# Design review: a minibinder against Spirosoma 3-hydroxyacyl-ACP dehydratase

The starting design is a 63-residue minibinder with four strands and two helices, set against the 3-hydroxyacyl-ACP dehydratase of Spirosoma. Nothing here rests on measurement; every structure and effect is predicted.

Target sequence: MTEPLVAGSEAVMTFIPHRPPFVLVDTLYVCTDDEAVASFTIPEAGHVLVQDGLFQEPGLLEHQAQVSALQAGYQARQYQLPPQMGYVAGFRHITIHGLPRSGEVVTTTVHTLTRLGSLTALRAETRSEARLLASCEFTVVLEPA

Starting design: MKTIKQEIIIDLKNPRNREILKKSGFFFFLPGKELDFYRGDIKVSLTSKVEGDKLIIKKIKEI

Co-folded model of the target and the binder:
Amino acid sequence: MTEPLVAGSEAVMTFIPHRPPFVLVDTLYVCTDDEAVASFTIPEAGHVLVQDGLFQEPGLLEHQAQVSALQAGYQARQYQLPPQMGYVAGFRHITIHGLPRSGEVVTTTVHTLTRLGSLTALRAETRSEARLLASCEFTVVLEPA
Amino acid sequence: MKTIKQEIIIDLKNPRNREILKKSGFFFFLPGKELDFYRGDIKVSLTSKVEGDKLIIKKIKEI
């Protein structure tokens, strides 16, 4: 239904600095200043973040952060701005109901909660189809140019 | 009280992993990070540490 804005991990890598095996987002569907929707196919067994066929919590949290990074990279290019480096300062209000299996496609929505100087606070929700797997809030800090 | 321990180990001798750590700012690739949260009644703790040539992410579940 919705045509993707960025399709596939190769295209994603043109917007963010992440590289295999740690590219944890592969398709961007929605991207505004305040919202992003993206999907990711969980890697096969043998991937460092997969144990017992399940994508582990550090992977899920990093995936959610990478959706925000992809949002920022996409917006920077749309506005013809230079890319800025950023990092996650912290996560809070973490709820994880379950871990997705290798081969599952998860969809993550990220909403901006507030901006204050170099800080952006966001909320993320990750779903497998209709099933909510994980939600959290996190803060991204942009490094000075 | 019962605890279950798991580790995720990332090899830092692999230059590709080092490049990713330098460029991406992945939260658990920074030393001293810790997160605690609950999954139902189970407390889950995630901590990260560099030991020699390995980045170790420990998961501890308290039941």

The binder's first strand hydrogen-bonds to target Gln51 and lays Ile8 and Ile10 against target Val48. Its first helix rests Ile20 on target Arg19 and Phe22, and its second presents a run of phenylalanines, Phe26 to Phe29. From the second strand, Leu35 and Phe37 cover target Phe91, Ile94 and Ile96. Each step mutates the incumbent, the best binder so far, and is judged against it.

## Step 1: I9E+L35Y+F37N

Introduced into this binder, I9E+L35Y+F37N is a large predicted setback for binding. The variant cannot be placed reliably. Binder Ile9 only grazes the target, so the likelier cause is the added polarity at positions 35 and 37, which face a largely hydrophobic patch.

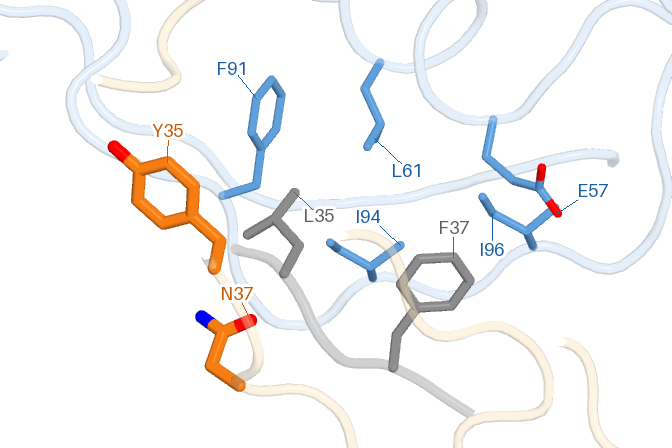
F37N and L35Y, overlaid on the incumbent's pose near target Phe91, Ile94 and Ile96, with old side chains gray, new ones orange and target residues blue. Dashes in these pictures mark polar contacts in a single prediction; the text counts only contacts that most of the models share.

## Step 2: I20F+F37V

If I20F+F37V is engineered in, the target is expected to find a much looser partner. Binder Phe20 loses the isoleucine's packing on target Phe22 and only brushes Arg19. The smaller Val37 keeps target Ile94 and Ile96 but loses Glu57. Binder Tyr38 gains backbone hydrogen bonds to both isoleucines, apparently too little compensation.

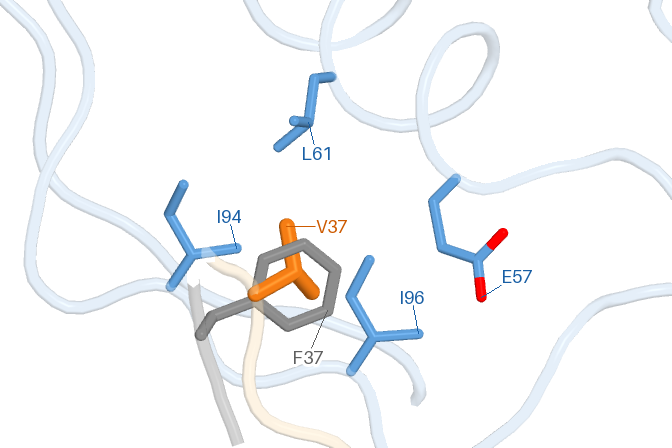
F37V beside target Glu57, Leu61, Ile94 and Ile96.

## Step 3: I8N+I9A

From what the model says, I8N+I9A likely diminishes binding sharply. No dependable pose emerges. In the incumbent's first strand, Ile8 nestles among target Val48, Leu49, Gln56 and Pro58. Putting an amide in that mostly nonpolar site probably costs more than trimming the peripheral Ile9.

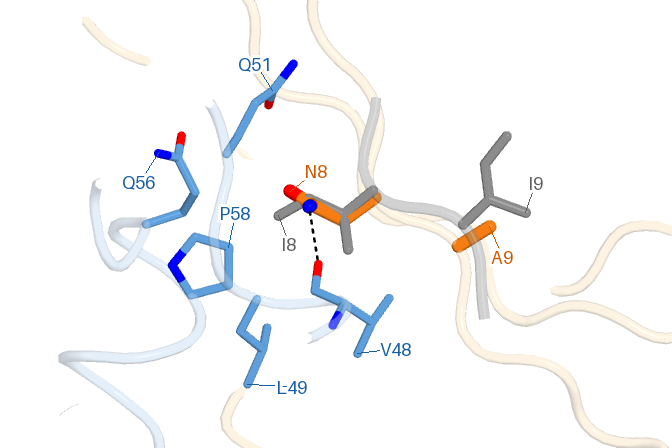
I8N and I9A with target Val48, Leu49, Gln56 and Pro58.

## Step 4: Q6H+G25F+L35M

In this binder, Q6H+G25F+L35M is a predicted setback. The new loop residue Phe25 reaches target His18, Ala69, Gly86 and Val140, and binder Met35 keeps the leucine's partners. However, binder Ser24 leaves target His18, and His6 merely rests against target Gln51, where glutamine makes a hydrogen bond. The added surface seemingly fails to repay these losses.

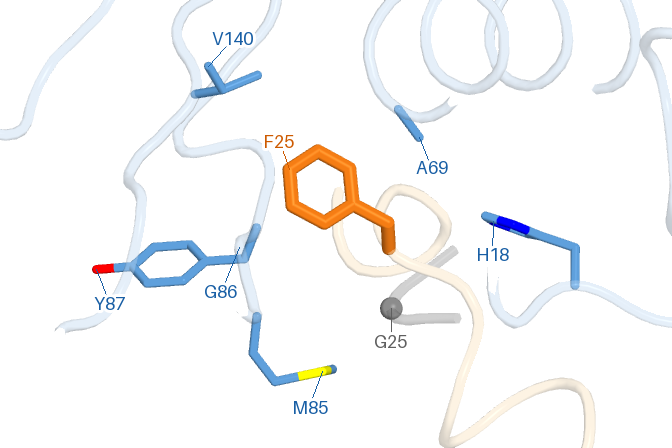
G25F among target His18, Ala69, Gly86 and Val140.

## Step 5: S24P+F29W+R39V+K59M

With S24P+F29W+R39V+K59M built in, the target is predicted to find a tighter partner, and this becomes the incumbent. On the fourth strand, Met59 trades lysine's hydrogen bond to target Gln56 and salt bridge with Glu57 for packing across Glu57 and Pro58. Binder Val39 lies against target Glu57 and Ile96, while its neighbours Tyr38 and Gly40 gain backbone hydrogen bonds to Ile96. Valine's preference for strands may encourage that pairing.

Binder Pro24 touches target Met85 instead of His18, and Trp29 gives up target Phe22 without finding a steady partner. No single mutation can take the credit.

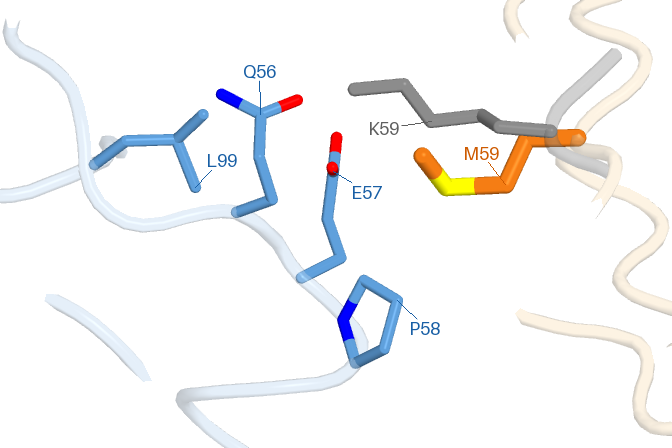
K59M beside target Gln56, Glu57 and Pro58.

## Step 6: R16V+I20L+W29F+F37H

According to the model, R16V+I20L+W29F+F37H likely weakens binding greatly. The pose is too uncertain to read. Histidine keeps a ring at binder position 37, but a smaller, polar one that may suit target Ile94 and Ile96 poorly. Reshaping binder Ile20, which rests on target Phe22, could also contribute.

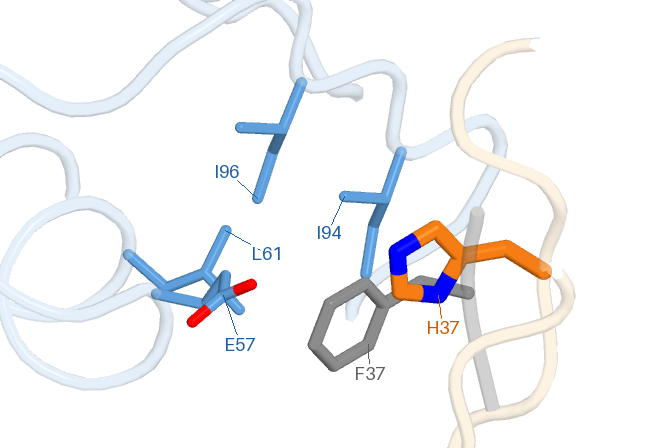
F37H near target Glu57, Ile94 and Ile96.

## Step 7: Q6F+E19K

Introduced into the incumbent, Q6F+E19K is a major setback for predicted binding. The variant finds no convincing placement. Phenylalanine cannot reproduce the hydrogen bonds from binder Gln6 to target Gln51 and Gln56, a plausible cause. Binder Glu19 has no steady contact here, though reversing its charge may still matter.

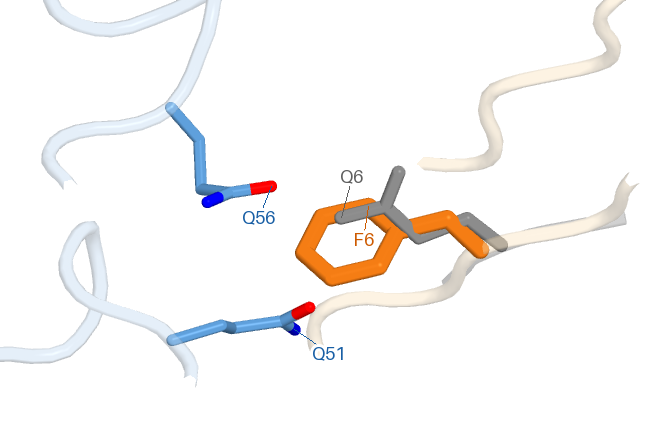
Q6F, overlaid on the incumbent's pose, with target Gln51 and Gln56.

## Step 8: E7H+R16V+F26I+G40W

If E7H+R16V+F26I+G40W is added, the target is expected to find a far looser partner. Binder His7 keeps the backbone bond to target Gln51, and positions 16 and 26 remain marginal. The clearest loss is binder Gly40's backbone bond to target Ile96; Trp40 only skims Ile96 and His97. The loop may need glycine's flexibility to pair there.

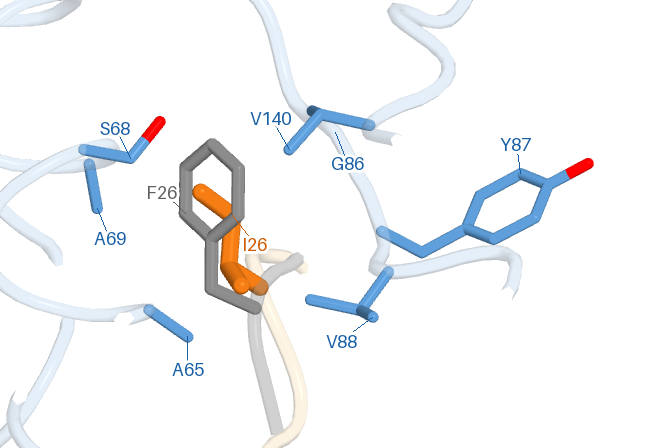
F26I with target Ala65, Tyr87 and Val88.

## Step 9: F26K+L35M

The model suggests that F26K+L35M diminishes binding. Binder Lys26 loses even the phenylalanine's light touch on target His18 and Glu62, and Met35 sits only loosely against target Leu61, Phe91 and Ile94. A new backbone bond from binder Gly25 to target His18 appears not to offset the poorer packing.

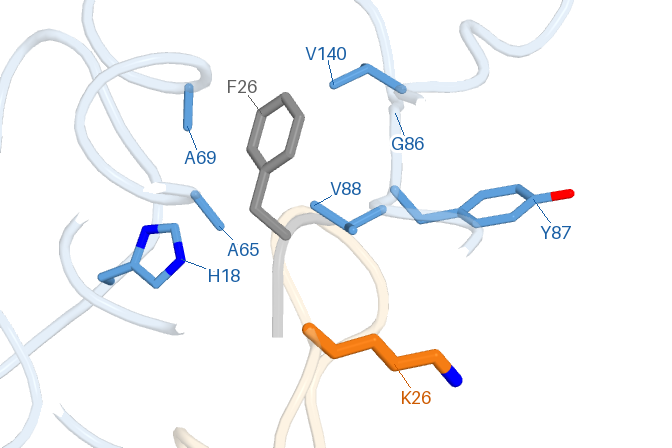
F26K near target His18, Tyr87 and Val88.

## Step 10: R16E+W29F

In this binder, R16E+W29F is a roughly neutral change for predicted binding, and the incumbent stays. The restored Phe29 meets target Phe22, Leu49 and Glu62, and binder Phe27 gains target Gly90. Binder Glu16 remains at the rim, by target Pro20 and Pro21. The contacts do not explain why the extra packing brings no gain.

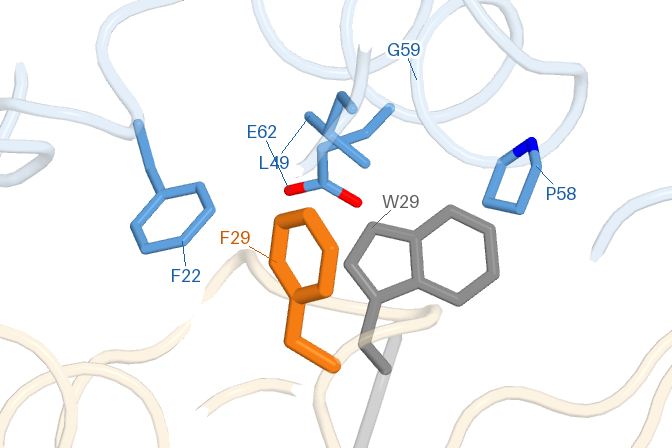
W29F among target Phe22, Leu49 and Glu62.

## Step 11: F27E+F37M

With F27E+F37M engineered in, the target is predicted to find a much looser partner. No trustworthy complex results. Binder Phe27 lies against target Glu62, so a glutamate there probably brings like charges together. Met37 simultaneously removes the ring covering target Ile94 and Ile96, and either mutation could be responsible.

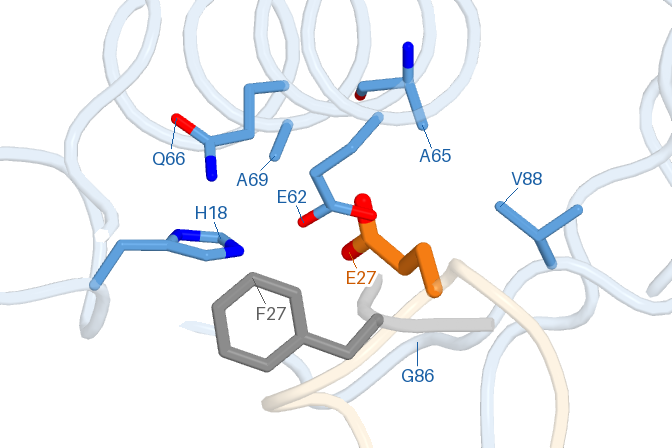
F27E near target His18, Glu62 and Val88.

## Step 12: Y38W+L46I

From what the model says, Y38W+L46I likely reduces binding. On the third strand, Ile46 retains the leucine's contact with target Pro58. Binder Trp38 loses the backbone bond to target Ile96 and only grazes Ile94. As in step 8, a bulky replacement seems to disturb the backbone pairing.

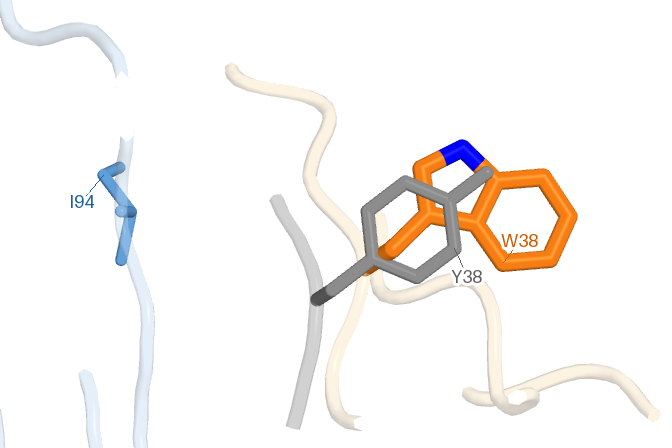
Y38W beside target Ile94.

## Step 13: R16N+I20L+F28H+L35D

Introduced together, R16N+I20L+F28H+L35D is a severe setback for computed binding. The first helix gains contacts, Asn16 with target Arg19 and the Pro20 backbone, and Leu20 with target His18. Binder Trp29 also reaches target Leu61 and Phe91.

However, binder His28 lets go of target Leu61, and Asp35 of target Phe91 and Ile94. Binder Gln6 and Met59 lose target Gln56 and Glu57, respectively. Polar replacements facing the hydrophobic patch are the likeliest problem.

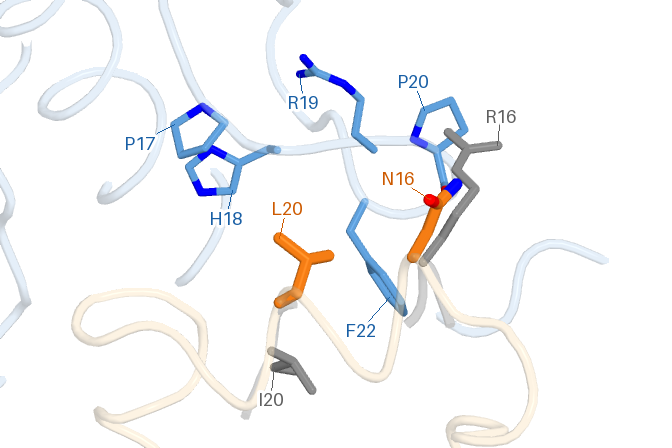
I20L and R16N near target His18, Arg19, Pro20 and Phe22, with the old binder overlaid on the new pose.

## Step 14: E7F+F26L

If E7F+F26L is engineered in, the target is expected to find a tighter partner, and both mutations carry forward. Binder Phe7 keeps the backbone bond to target Gln51. Where Phe26 is marginal, Leu26 settles against target Phe91 and makes a backbone hydrogen bond to Glu62. Binder Lys23 gains target Met85 and a salt bridge with Glu143, while Pro24 gains target His18.

Leucine may let the second helix seat in a way not seen with isoleucine or lysine, though its effect is not separated from E7F.

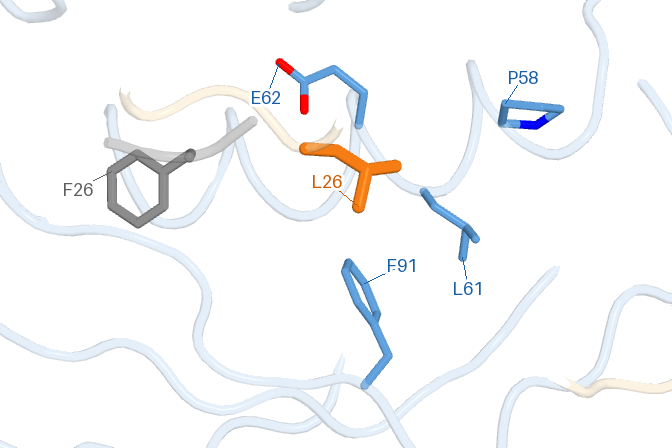
F26L with target Leu61, Glu62 and Phe91, the old binder overlaid on the new pose.

## Step 15: I10V+N14D+N17Q

By the model's account, I10V+N14D+N17Q likely enhances binding, giving a new incumbent. The mutated sites explain little: binder Val10 still meets target Val48, Asp14 has no steady partner, and Gln17 still skims target Pro21, Phe22 and Val48. Elsewhere, binder Ile8, Pro24 and Leu26 gain target Val48, Gly86 and Leu61, respectively, suggesting an indirect adjustment of fit.

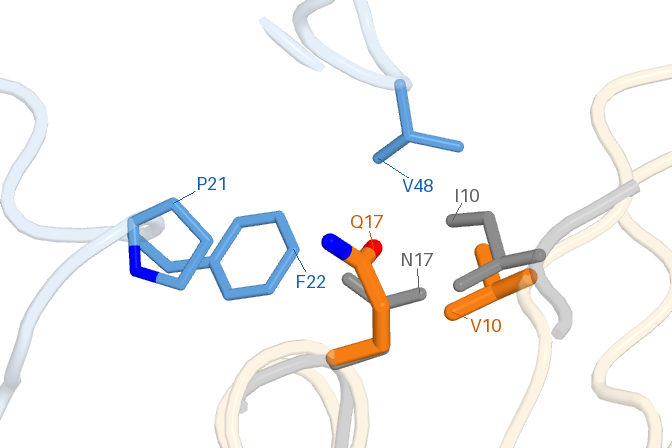
N17Q and I10V beside target Pro21, Phe22 and Val48.

## Step 16: Q6K+R16Q+K61Y

In this binder, Q6K+R16Q+K61Y is predicted to be about neutral, and it is not retained. Binder Lys6 keeps a hydrogen bond to target Gln56 and forms a salt bridge with Glu57. Binder Tyr61 exchanges lysine's bridge to that glutamate for a hydrogen bond and packing, while Gln16 stays peripheral. Target Ile94 gains a backbone bond from binder Tyr38 but loses Leu35, and binder Pro24 leaves target Pro17 and His18. The trades plausibly cancel.

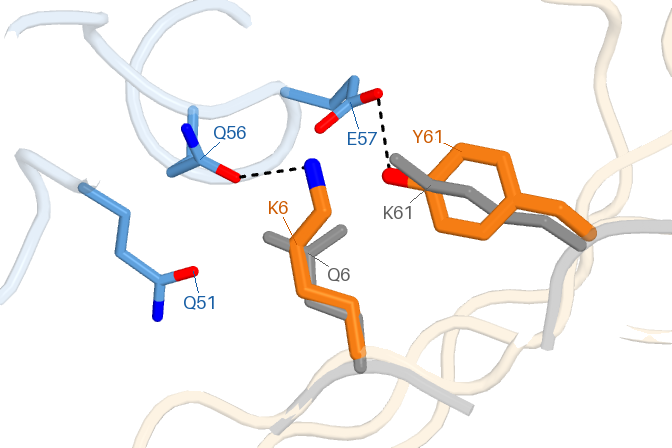
Q6K and K61Y with target Gln51, Gln56 and Glu57.

## Step 17: Q6M+F7Y+F37M+I57L

With Q6M+F7Y+F37M+I57L built in, the target is predicted to find a far looser partner. Its placement is unresolved. Removing binder Gln6's amide and Phe37's ring probably matters more than the conservative changes at position 7, a backbone contact, and position 57, against target Pro58.

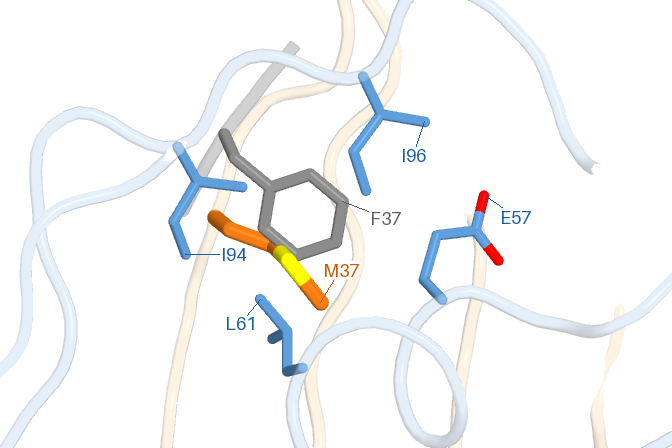
F37M near target Glu57, Ile94 and Ile96.

## The final design: E7F+I10V+N14D+N17Q+S24P+F26L+F29W+R39V+K59M

The best design combines steps 5, 14 and 15. It is predicted to bind far better than the start, with a confidently modelled interface. Binder Trp29 now lies along target Val88 to Phe91.

Final sequence: MKTIKQFIIVDLKDPRQREILKKPGLFFWLPGKELDFYVGDIKVSLTSKVEGDKLIIKMIKEI

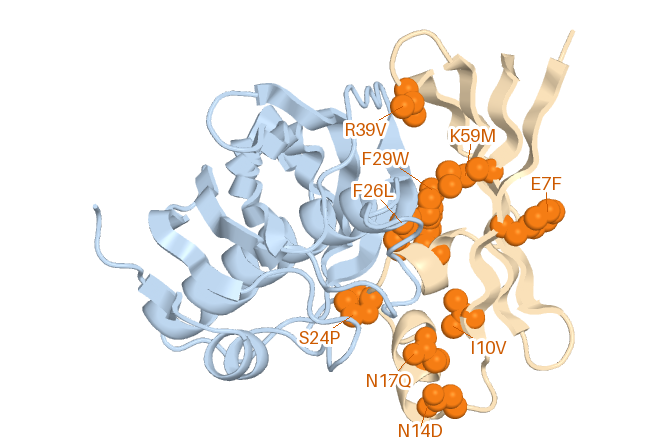
The final complex, with the target pale blue, the binder pale orange and side chains that differ from the start as orange spheres.

## What this target wants

The predictions favor hydrophobic cover for target Phe91, Ile94 and Ile96, supplied by binder Leu35 and Phe37. Every variant replacing either fares worse, even with nonpolar substitutes, though always alongside other mutations. They also favor backbone pairing of binder Tyr38 and Gly40 with target Ile96, with valine between them.

Around target Val48 and Pro58, the favored side chains are aliphatic: binder Ile8, Val10, Leu46, Ile57 and Met59. Binder Pro24 fits between target His18 and Met85, while Leu26 and Phe27 give nonpolar cover around target Leu61 and Glu62. At the polar edge, the preference is for a long hydrogen-bond donor at binder position 6, with Lys23 and Lys61 meeting target Glu143 and Glu57.

The predictions argue against polar or charged residues at binder positions 8, 26 to 28, 35 and 37, nonpolar ones at 6, and tryptophan at 38 or 40. They favor preserving this packing and backbone pairing over adding contacts elsewhere at their expense.